The target is a thioesterase superfamily protein from Cytophagia.

Target sequence: MFKRDPQRSYPTETESRVIIRFQDCDPLQHLNNAKYFDYYFNAREDQVAKLYDFNPGQLFQELKTSWVVYQHQIAYVRPARVSEWVRILSRLIYVNEDTTVTEYIMTDDGKTHLKNVLWVTSKYVSVATGKRIPHDAPVKELLETILVPNLDFLSMNFNERIHEIKQQVVKAYAV

Starting minibinder sequence: RNPEDVTVEIVEVKGDEVTIKISFKDDDFEPIVNTFKPNVAFTLSYPYEVHLFIESIEDGKYKVSVKIS

A model of the two together, with the target as the first chain:
């Protein structure tokens, strides 16, 4: 299970460069709306393994726990196209005793146009009972380490966040 | 798992935003109230699976697609 090294700096944002596969696109040559989740979840799982030496199998094997999806919201701003290289960014934006919220962002390869934003709310559960439980101490240590700093999740809504992200992307392009 | 135990209602339309309330027959589950823009999908996985998709259509009217499992 994760153990924080005080001598190590841990990033709070992940980034992956991925190509949109032909088999995942609809007849308009756009990434199928349902396929965004696979791209996001695969990208974050890979990065979390690399950056923190953590994977979901550790929760199950060592603690008999899991995070389960409670709700999600996804905004389709611009389509991703067949054979396009895209950037996927992700960050943990909220934690409480049994809940996490993870933000995923998809942009073009140059990070000049926002394509998609996803928020996933997950609940921490015992596999044996299926009931919500508080995060175990080593899990809490991981979450406190990777939680993005200086973001007040409780004071914002999804629509406001999309607007902020879109503004940040436009500013980077305009320079 | 009974779809009749879930109510989805539009409670406000303001500009390009739609506020939707999801309510449950069982008093143990708090209502969920969210505000959405067009081209946003929302999914609740518990206690019932509820899928919402908000579209903007011509004539300034909104199409809200709902699926409850």
């Amino acid at each position: 299970m994760f153990k924080r090294d005080p001598q190590r700096s841990y990033p709070t944002e992940t980034e992956s460069r991925v190509i949109i596969r032909f088999q995942d696109c609809d007849p308009l040559q756009h990434l199928n709306n349902a396929k965004y989740f696979d791209y996001y979840f695969n990208a974050r799982e890979d990065q979390v393994a690399k950056l923190y030496d953590f994977n979901p199998g550790q929760l199950f094997q060592e603690l008999k726990t899991s995070w389960v999806v409670y709700q999600h919201q996804i905004a389709y701003v611009r389509p991703a196209r067949v054979s396009e290289w895209v950037r996927i960014l992700s960050r943990l934006i909220y934690v409480n005793e049994d809940t996490t919220v993870t933000e995923y962002i998809m942009t073009d390869d140059g990070k000049t146009h926002l394509k998609n934003v996803l928020w996933v709310t997950s609940k921490y559960v015992s596999v044996a009972t299926g009931k919500r439980i508080p995060h175990d101490a080593p899990v809490k240590e991981l979450l406190e380490t990777i939680l993005v700093p200086n973001l007040d999740f409780l004071s914002m809504n999804f629509n406001e966040r999309i607007h902020e992200i879109k503004q940040q992307v436009v500013k980077a392009y305009a320079v | 798992r009974n779809p009749e135990d879930v109510t989805v209602e539009i409670v406000e339309v303001k500009g390009d935003e739609v506020t939707i309330k999801i309510s449950f027959k069982d008093d143990d589950f708090e209502p969920i109230v969210n505000t959405f823009k067009p081209n946003v999908a929302f999914t609740l996985s518990y206690p019932y699976e509820v899928h919402l998709f908000i579209e903007s259509i011509e004539d300034g009217k909104y199409k809200v697609s709902v699926k409850i499992s």

All structures and binding outcomes here are computed rather than measured.

## Candidate 1: position 69

Q: Does the binder mutation S69->Q improve predicted binding, or is it a liability?

A: Neither; it is predicted to be neutral. On the binder's sixth strand, neither serine nor the longer glutamine makes steady contact with the target. The starting design stays.

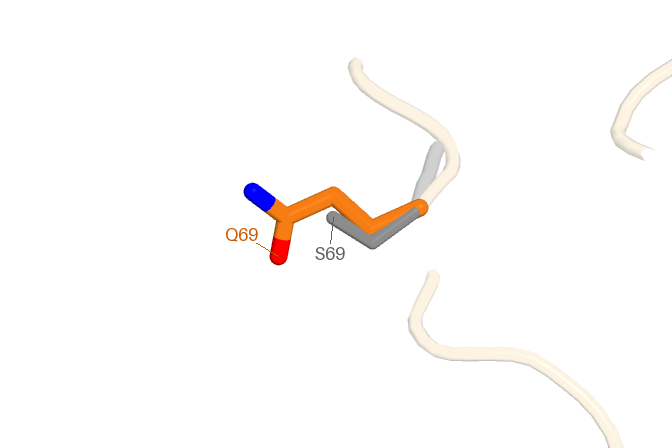
S69->Q, with the old side chain gray and the new one orange; target residues, blue in other close-ups, are too distant to draw. Each close-up shows one of several predicted models, with close polar atoms joined by dashes; some don't hold up in repeat predictions, and the text doesn't count them.

## Candidate 2: positions 39 and 45

Q: Is N39->I + S45->Y expected to enhance affinity, reduce it or leave it alone?

A: It sharply reduces predicted affinity and is dropped. Binder N39, on strand 4, and S45, in the following loop, originally form backbone hydrogen bonds with target Y76 and Y70, respectively. With both replaced, the binder cannot be placed reliably, and neither mutation can be blamed alone.

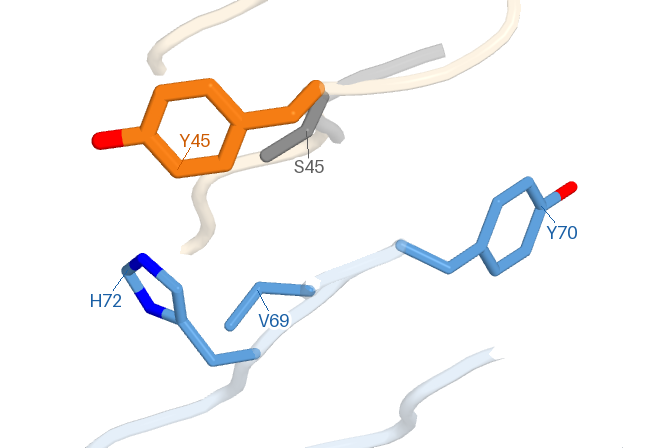
S45->Y, overlaid on the earlier design's pose, with target V69, Y70 and H72.

## Candidate 3: position 42

Q: Compared with the best design so far, does F42->L improve predicted binding?

A: No, predicted binding declines steeply, so F42 stays. Its ring, on binder strand 4, rests against target Q71 and Q73, while the leucine version has no dependable docking arrangement. A flat aromatic face may suit those glutamines better than a branched side chain.

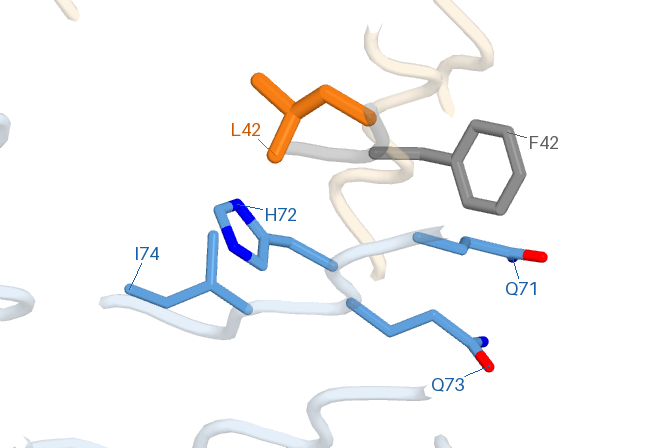
F42->L with target Q71, H72, Q73 and I74.

## Candidate 4: position 62

Q: Does Y62->A help modelled binding or hurt it?

A: It improves modelled binding, giving a new best design so far. Neither tyrosine nor the much smaller alanine steadily touches the target from this spot on binder strand 6, so the contacts do not explain the gain.

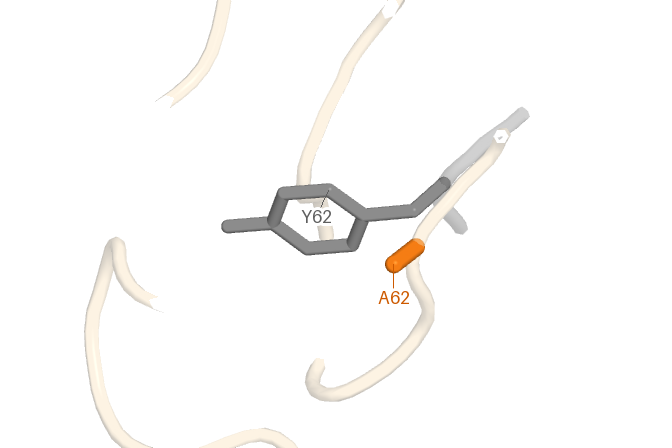
Y62->A, with no target residue near enough to draw.

## Candidate 5: position 40

Q: Is V40->G predicted to be affinity-enhancing, affinity-reducing or neutral?

A: Strongly affinity-reducing, in the prediction, so V40 stays. This valine on binder strand 4 nestles against target A75 and F158, bridging a strand and a helix. With glycine, no reliable complex emerges, plausibly because it removes hydrophobic contact and loosens the strand.

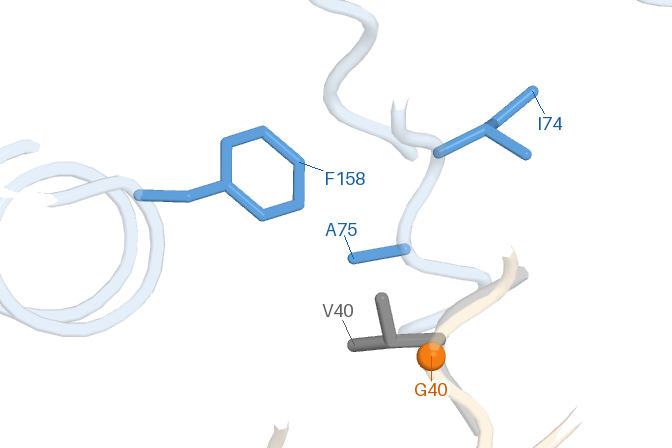
V40->G, overlaid on the earlier design's pose, with target I74, A75 and F158.

## Candidate 6: position 42 again

Q: With A62 now in the binder, does F42->L improve predicted binding?

A: No, predicted binding again falls steeply, and the mutation is dropped. Replacing the ring that meets target Q71 and Q73 leaves the binder's placement uncertain in this background too.

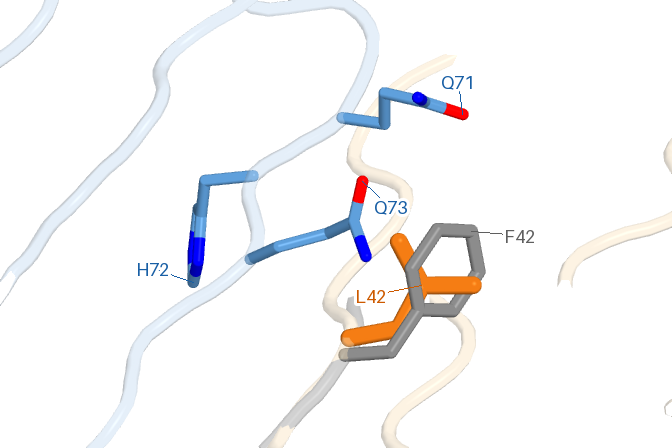
F42->L with target Q71, H72 and Q73.

## Candidate 7: position 45

Q: Is S45->W an asset or a liability for computed binding?

A: An asset: computed binding improves, and W45 is carried forward. In this binder loop, serine touches target Y70 and forms a backbone hydrogen bond with it. Tryptophan keeps both interactions, adds contact with target V69 and H72, and hydrogen-bonds to H72. The wider reach of its large ring probably explains the gain.

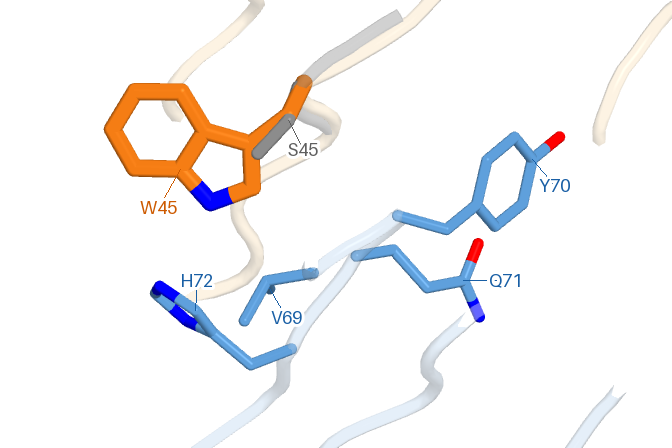
S45->W with target V69, Y70, Q71 and H72.

## Candidate 8: positions 42 and 46

Q: Does F42->I + Y46->W raise, lower or preserve predicted affinity?

A: It greatly lowers predicted affinity and is discarded. Beforehand, binder F42 meets target Q71 and Q73, and binder loop residue Y46 leans on target Y70. Afterwards, there is no trustworthy bound structure. Losing the ring at 42 is a plausible cause, given the leucine results, but the two mutations are not separated here.

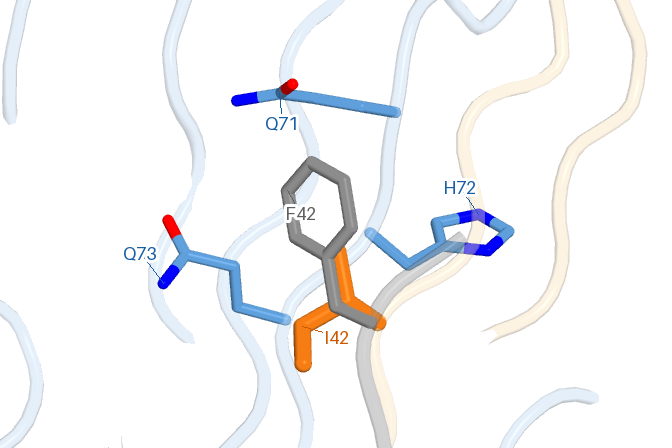
F42->I with target Q71, H72 and Q73.

## Candidate 9: glutamine at 45

Q: Is the W45->Q version expected to bind better than the best design so far?

A: No, expected binding declines, so W45 stays. Glutamine retains contact with target V69 and Y70 and the backbone bond to Y70. It no longer touches or hydrogen-bonds to target H72, which suggests that these interactions contribute to tryptophan's advantage here.

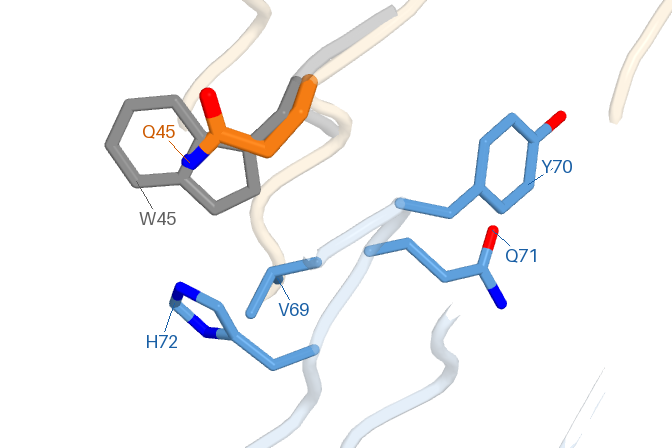
W45->Q with target V69, Y70, Q71 and H72.

## Candidate 10: positions 43 and 45

Q: Does T43->G + W45->S improve predicted binding, or is it a liability?

A: It improves predicted binding, and both mutations are kept. On binder strand 4, glycine gives up threonine's packing against target H72 but preserves the backbone bond. Binder S45 loses tryptophan's interactions with H72, still holds target Y70, and trades packing against target V69 for a hydrogen bond to its backbone.

Restoring serine means this candidate differs from candidate 4 only by T43->G. It outranks candidate 7, which outranks candidate 4, so glycine earns credit when S45 is present. Having no side chain may let the strand settle more comfortably beside target H72.

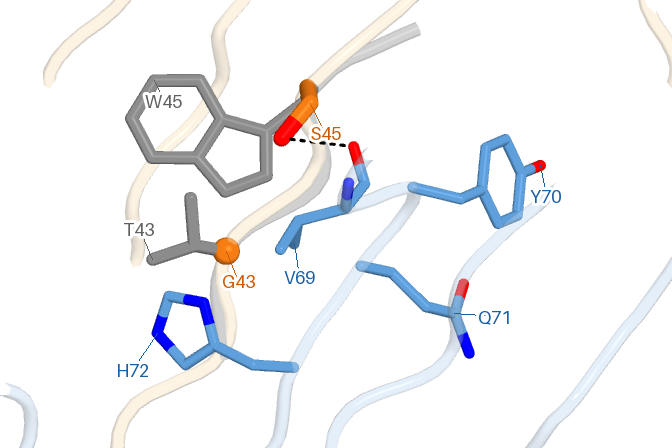
T43->G + W45->S with target V69, Y70, Q71 and H72.

## Candidate 11: positions 37 and 41

Q: How does K37->Q + A41->V affect modelled affinity?

A: It reduces modelled affinity severely, and neither mutation is kept. Binder loop residue K37 lies against target N159, while A41 on binder strand 4 pairs its backbone with target I74. The variant has no clear placement on the target. Valine might crowd the paired strands, or losing lysine might matter; this pair cannot tell us which.

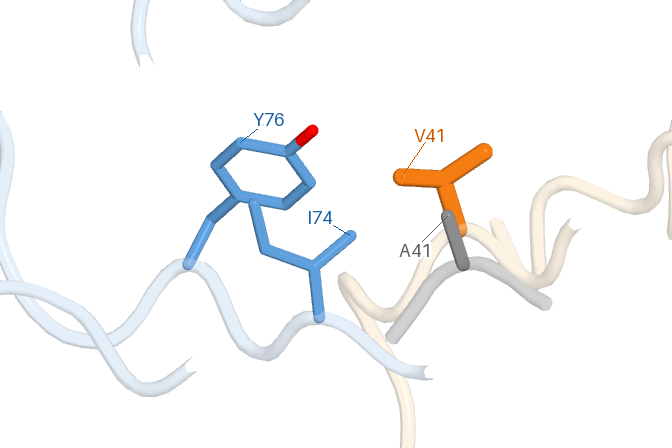
A41->V, overlaid on the earlier design's pose, with target I74 and Y76.

## Candidate 12: asparagine at 45

Q: Does S45->N improve predicted binding over the best design so far?

A: No, predicted binding is on a par, so S45 stays. Asparagine, also small and polar, preserves the hydrogen bonds to the backbones of target V69 and Y70. Its extra packing against V69 brings no evident benefit.

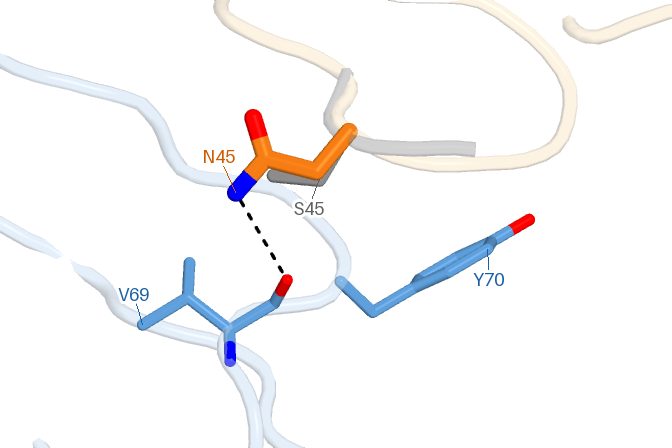
S45->N with target V69 and Y70.

## Candidate 13: position 44

Q: Does L44->F help or hinder computed binding?

A: It is a major liability for computed binding, so L44 stays. Leucine, on binder strand 4, sits against target Y70. Phenylalanine meets target Q71 instead, and binder S45 also loses its packing against Y70. The larger, stiffer ring seems to disturb the fit around that tyrosine.

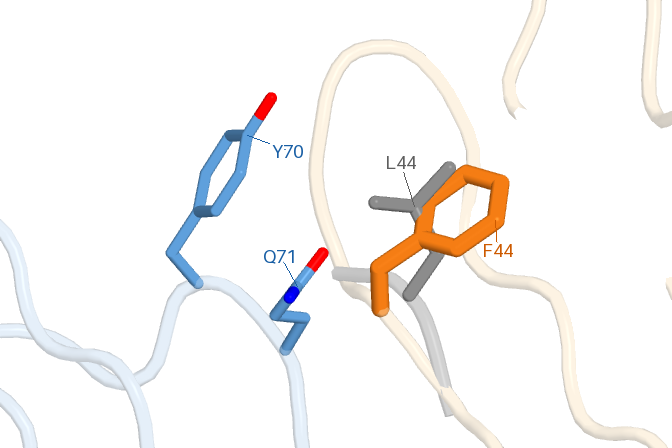
L44->F with target Y70 and Q71.

## Candidate 14: glutamine at 45 again

Q: Is S45->Q expected to be affinity-enhancing, affinity-reducing or neutral?

A: It is expected to be neutral, and serine remains. Glutamine keeps the interactions with target Y70 and exchanges the hydrogen bond to target V69 for packing against it. Alongside binder G43, that bond appears replaceable.

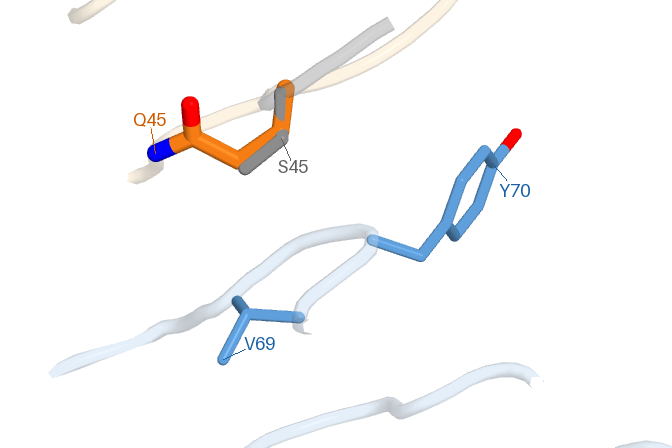
S45->Q with target V69 and Y70.

## Candidate 15: position 43

Q: Is G43->L predicted to bind better than the best design so far?

A: No, predicted binding declines sharply, so G43 stays. Leucine keeps the backbone bond with target H72 and adds side-chain contact there, but binder S45 loses its hydrogen bond to target V69. As with threonine, touching H72 from here does not pay off, perhaps because bulk displaces the neighboring loop.

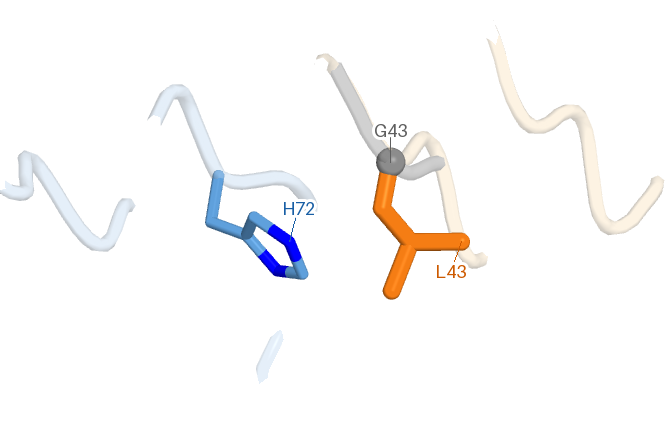
G43->L with target H72.

## Candidate 16: position 39

Q: Does N39->I alone improve modelled binding, or is it a liability?

A: It is a liability for modelled binding, so N39 stays. Both residues touch target Y76 and pair with its backbone. The losses lie nearby: binder K37 parts from target N159, and binder V40 from target F158. Branched, hydrophobic isoleucine may shift this region away from the target helix.

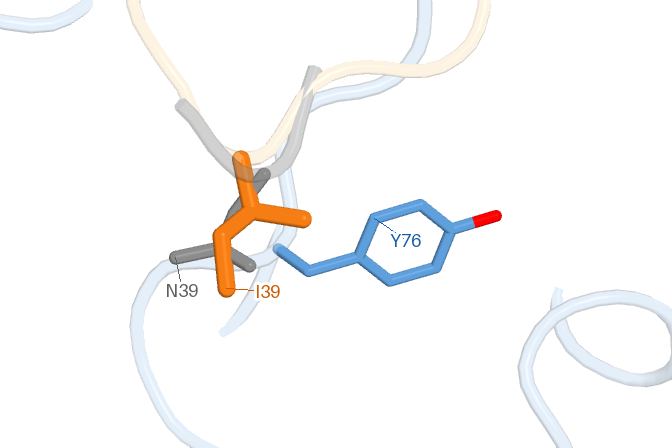
N39->I with target Y76.

## Candidate 17: position 36

Q: Does F36->W enhance, reduce or preserve predicted affinity?

A: It enhances predicted affinity and is kept. Phenylalanine, on binder strand 3, only grazes target Q73 and N159. Tryptophan, whose ring carries an NH donor, hydrogen-bonds to Q73. Binder E17 also gains a hydrogen bond to target N159, while binder F42 loses contact with Q73. The new polar interactions plausibly outweigh that loss.

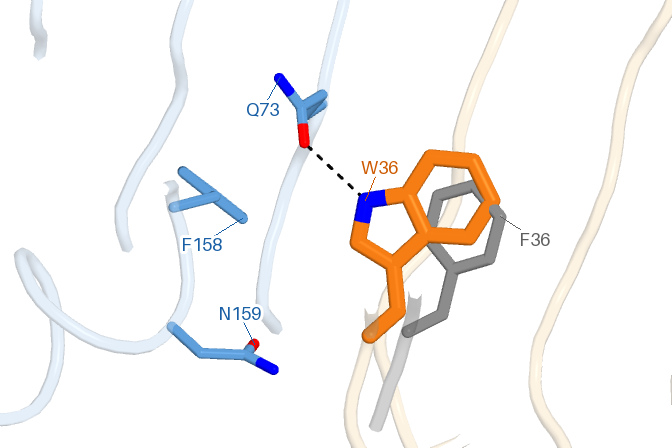
F36->W with target Q73, F158 and N159.

## What this target wants

The best design overall is candidate 17, which carries F36->W + T43->G + Y62->A and is predicted to bind far better than the start.

Final sequence: RNPEDVTVEIVEVKGDEVTIKISFKDDDFEPIVNTWKPNVAFGLSYPYEVHLFIESIEDGKAKVSVKIS

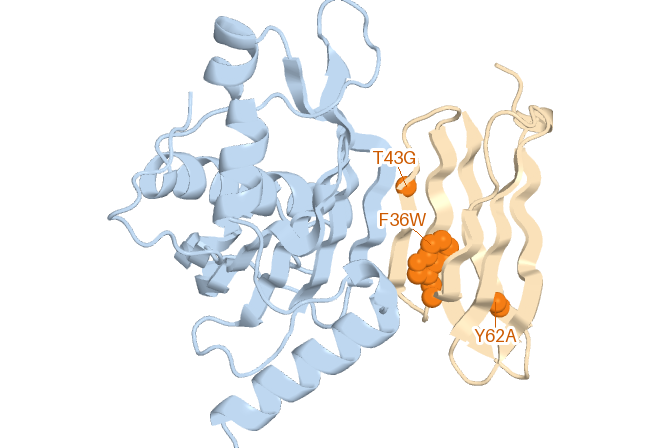
The final complex, with the target pale blue, the binder pale orange and side chains that differ from the start as orange spheres.

The predictions favor a binder that pairs backbone to backbone with the target's strand: binder positions 39, 41, 43 and 45 bond to target Y76, I74, H72 and Y70, respectively. Asparagine is preferred to isoleucine at 39, and glycine to threonine or leucine at 43. Alanine is the cautious choice at 41, where valine appears only in a double mutation. At 45, serine, asparagine and glutamine fare alike beside G43, while tryptophan helps beside T43.

Around that pairing, the predictions favor hydrophobic and aromatic side chains: binder V40 against target A75 and F158, binder F42 against target Q71, binder L44 and Y46 against target Y70, and binder F53 against target Y76. Binder W36 adds a hydrogen bond to target Q73, and binder E17, T35 and K37 engage target N159. Alanine is favored at binder position 62, for reasons the contacts leave open.

The single changes the predictions most strongly discourage in the binder are removing the side chain at 40, swapping the ring at 42 for leucine, adding bulk at 43 and enlarging L44 to phenylalanine.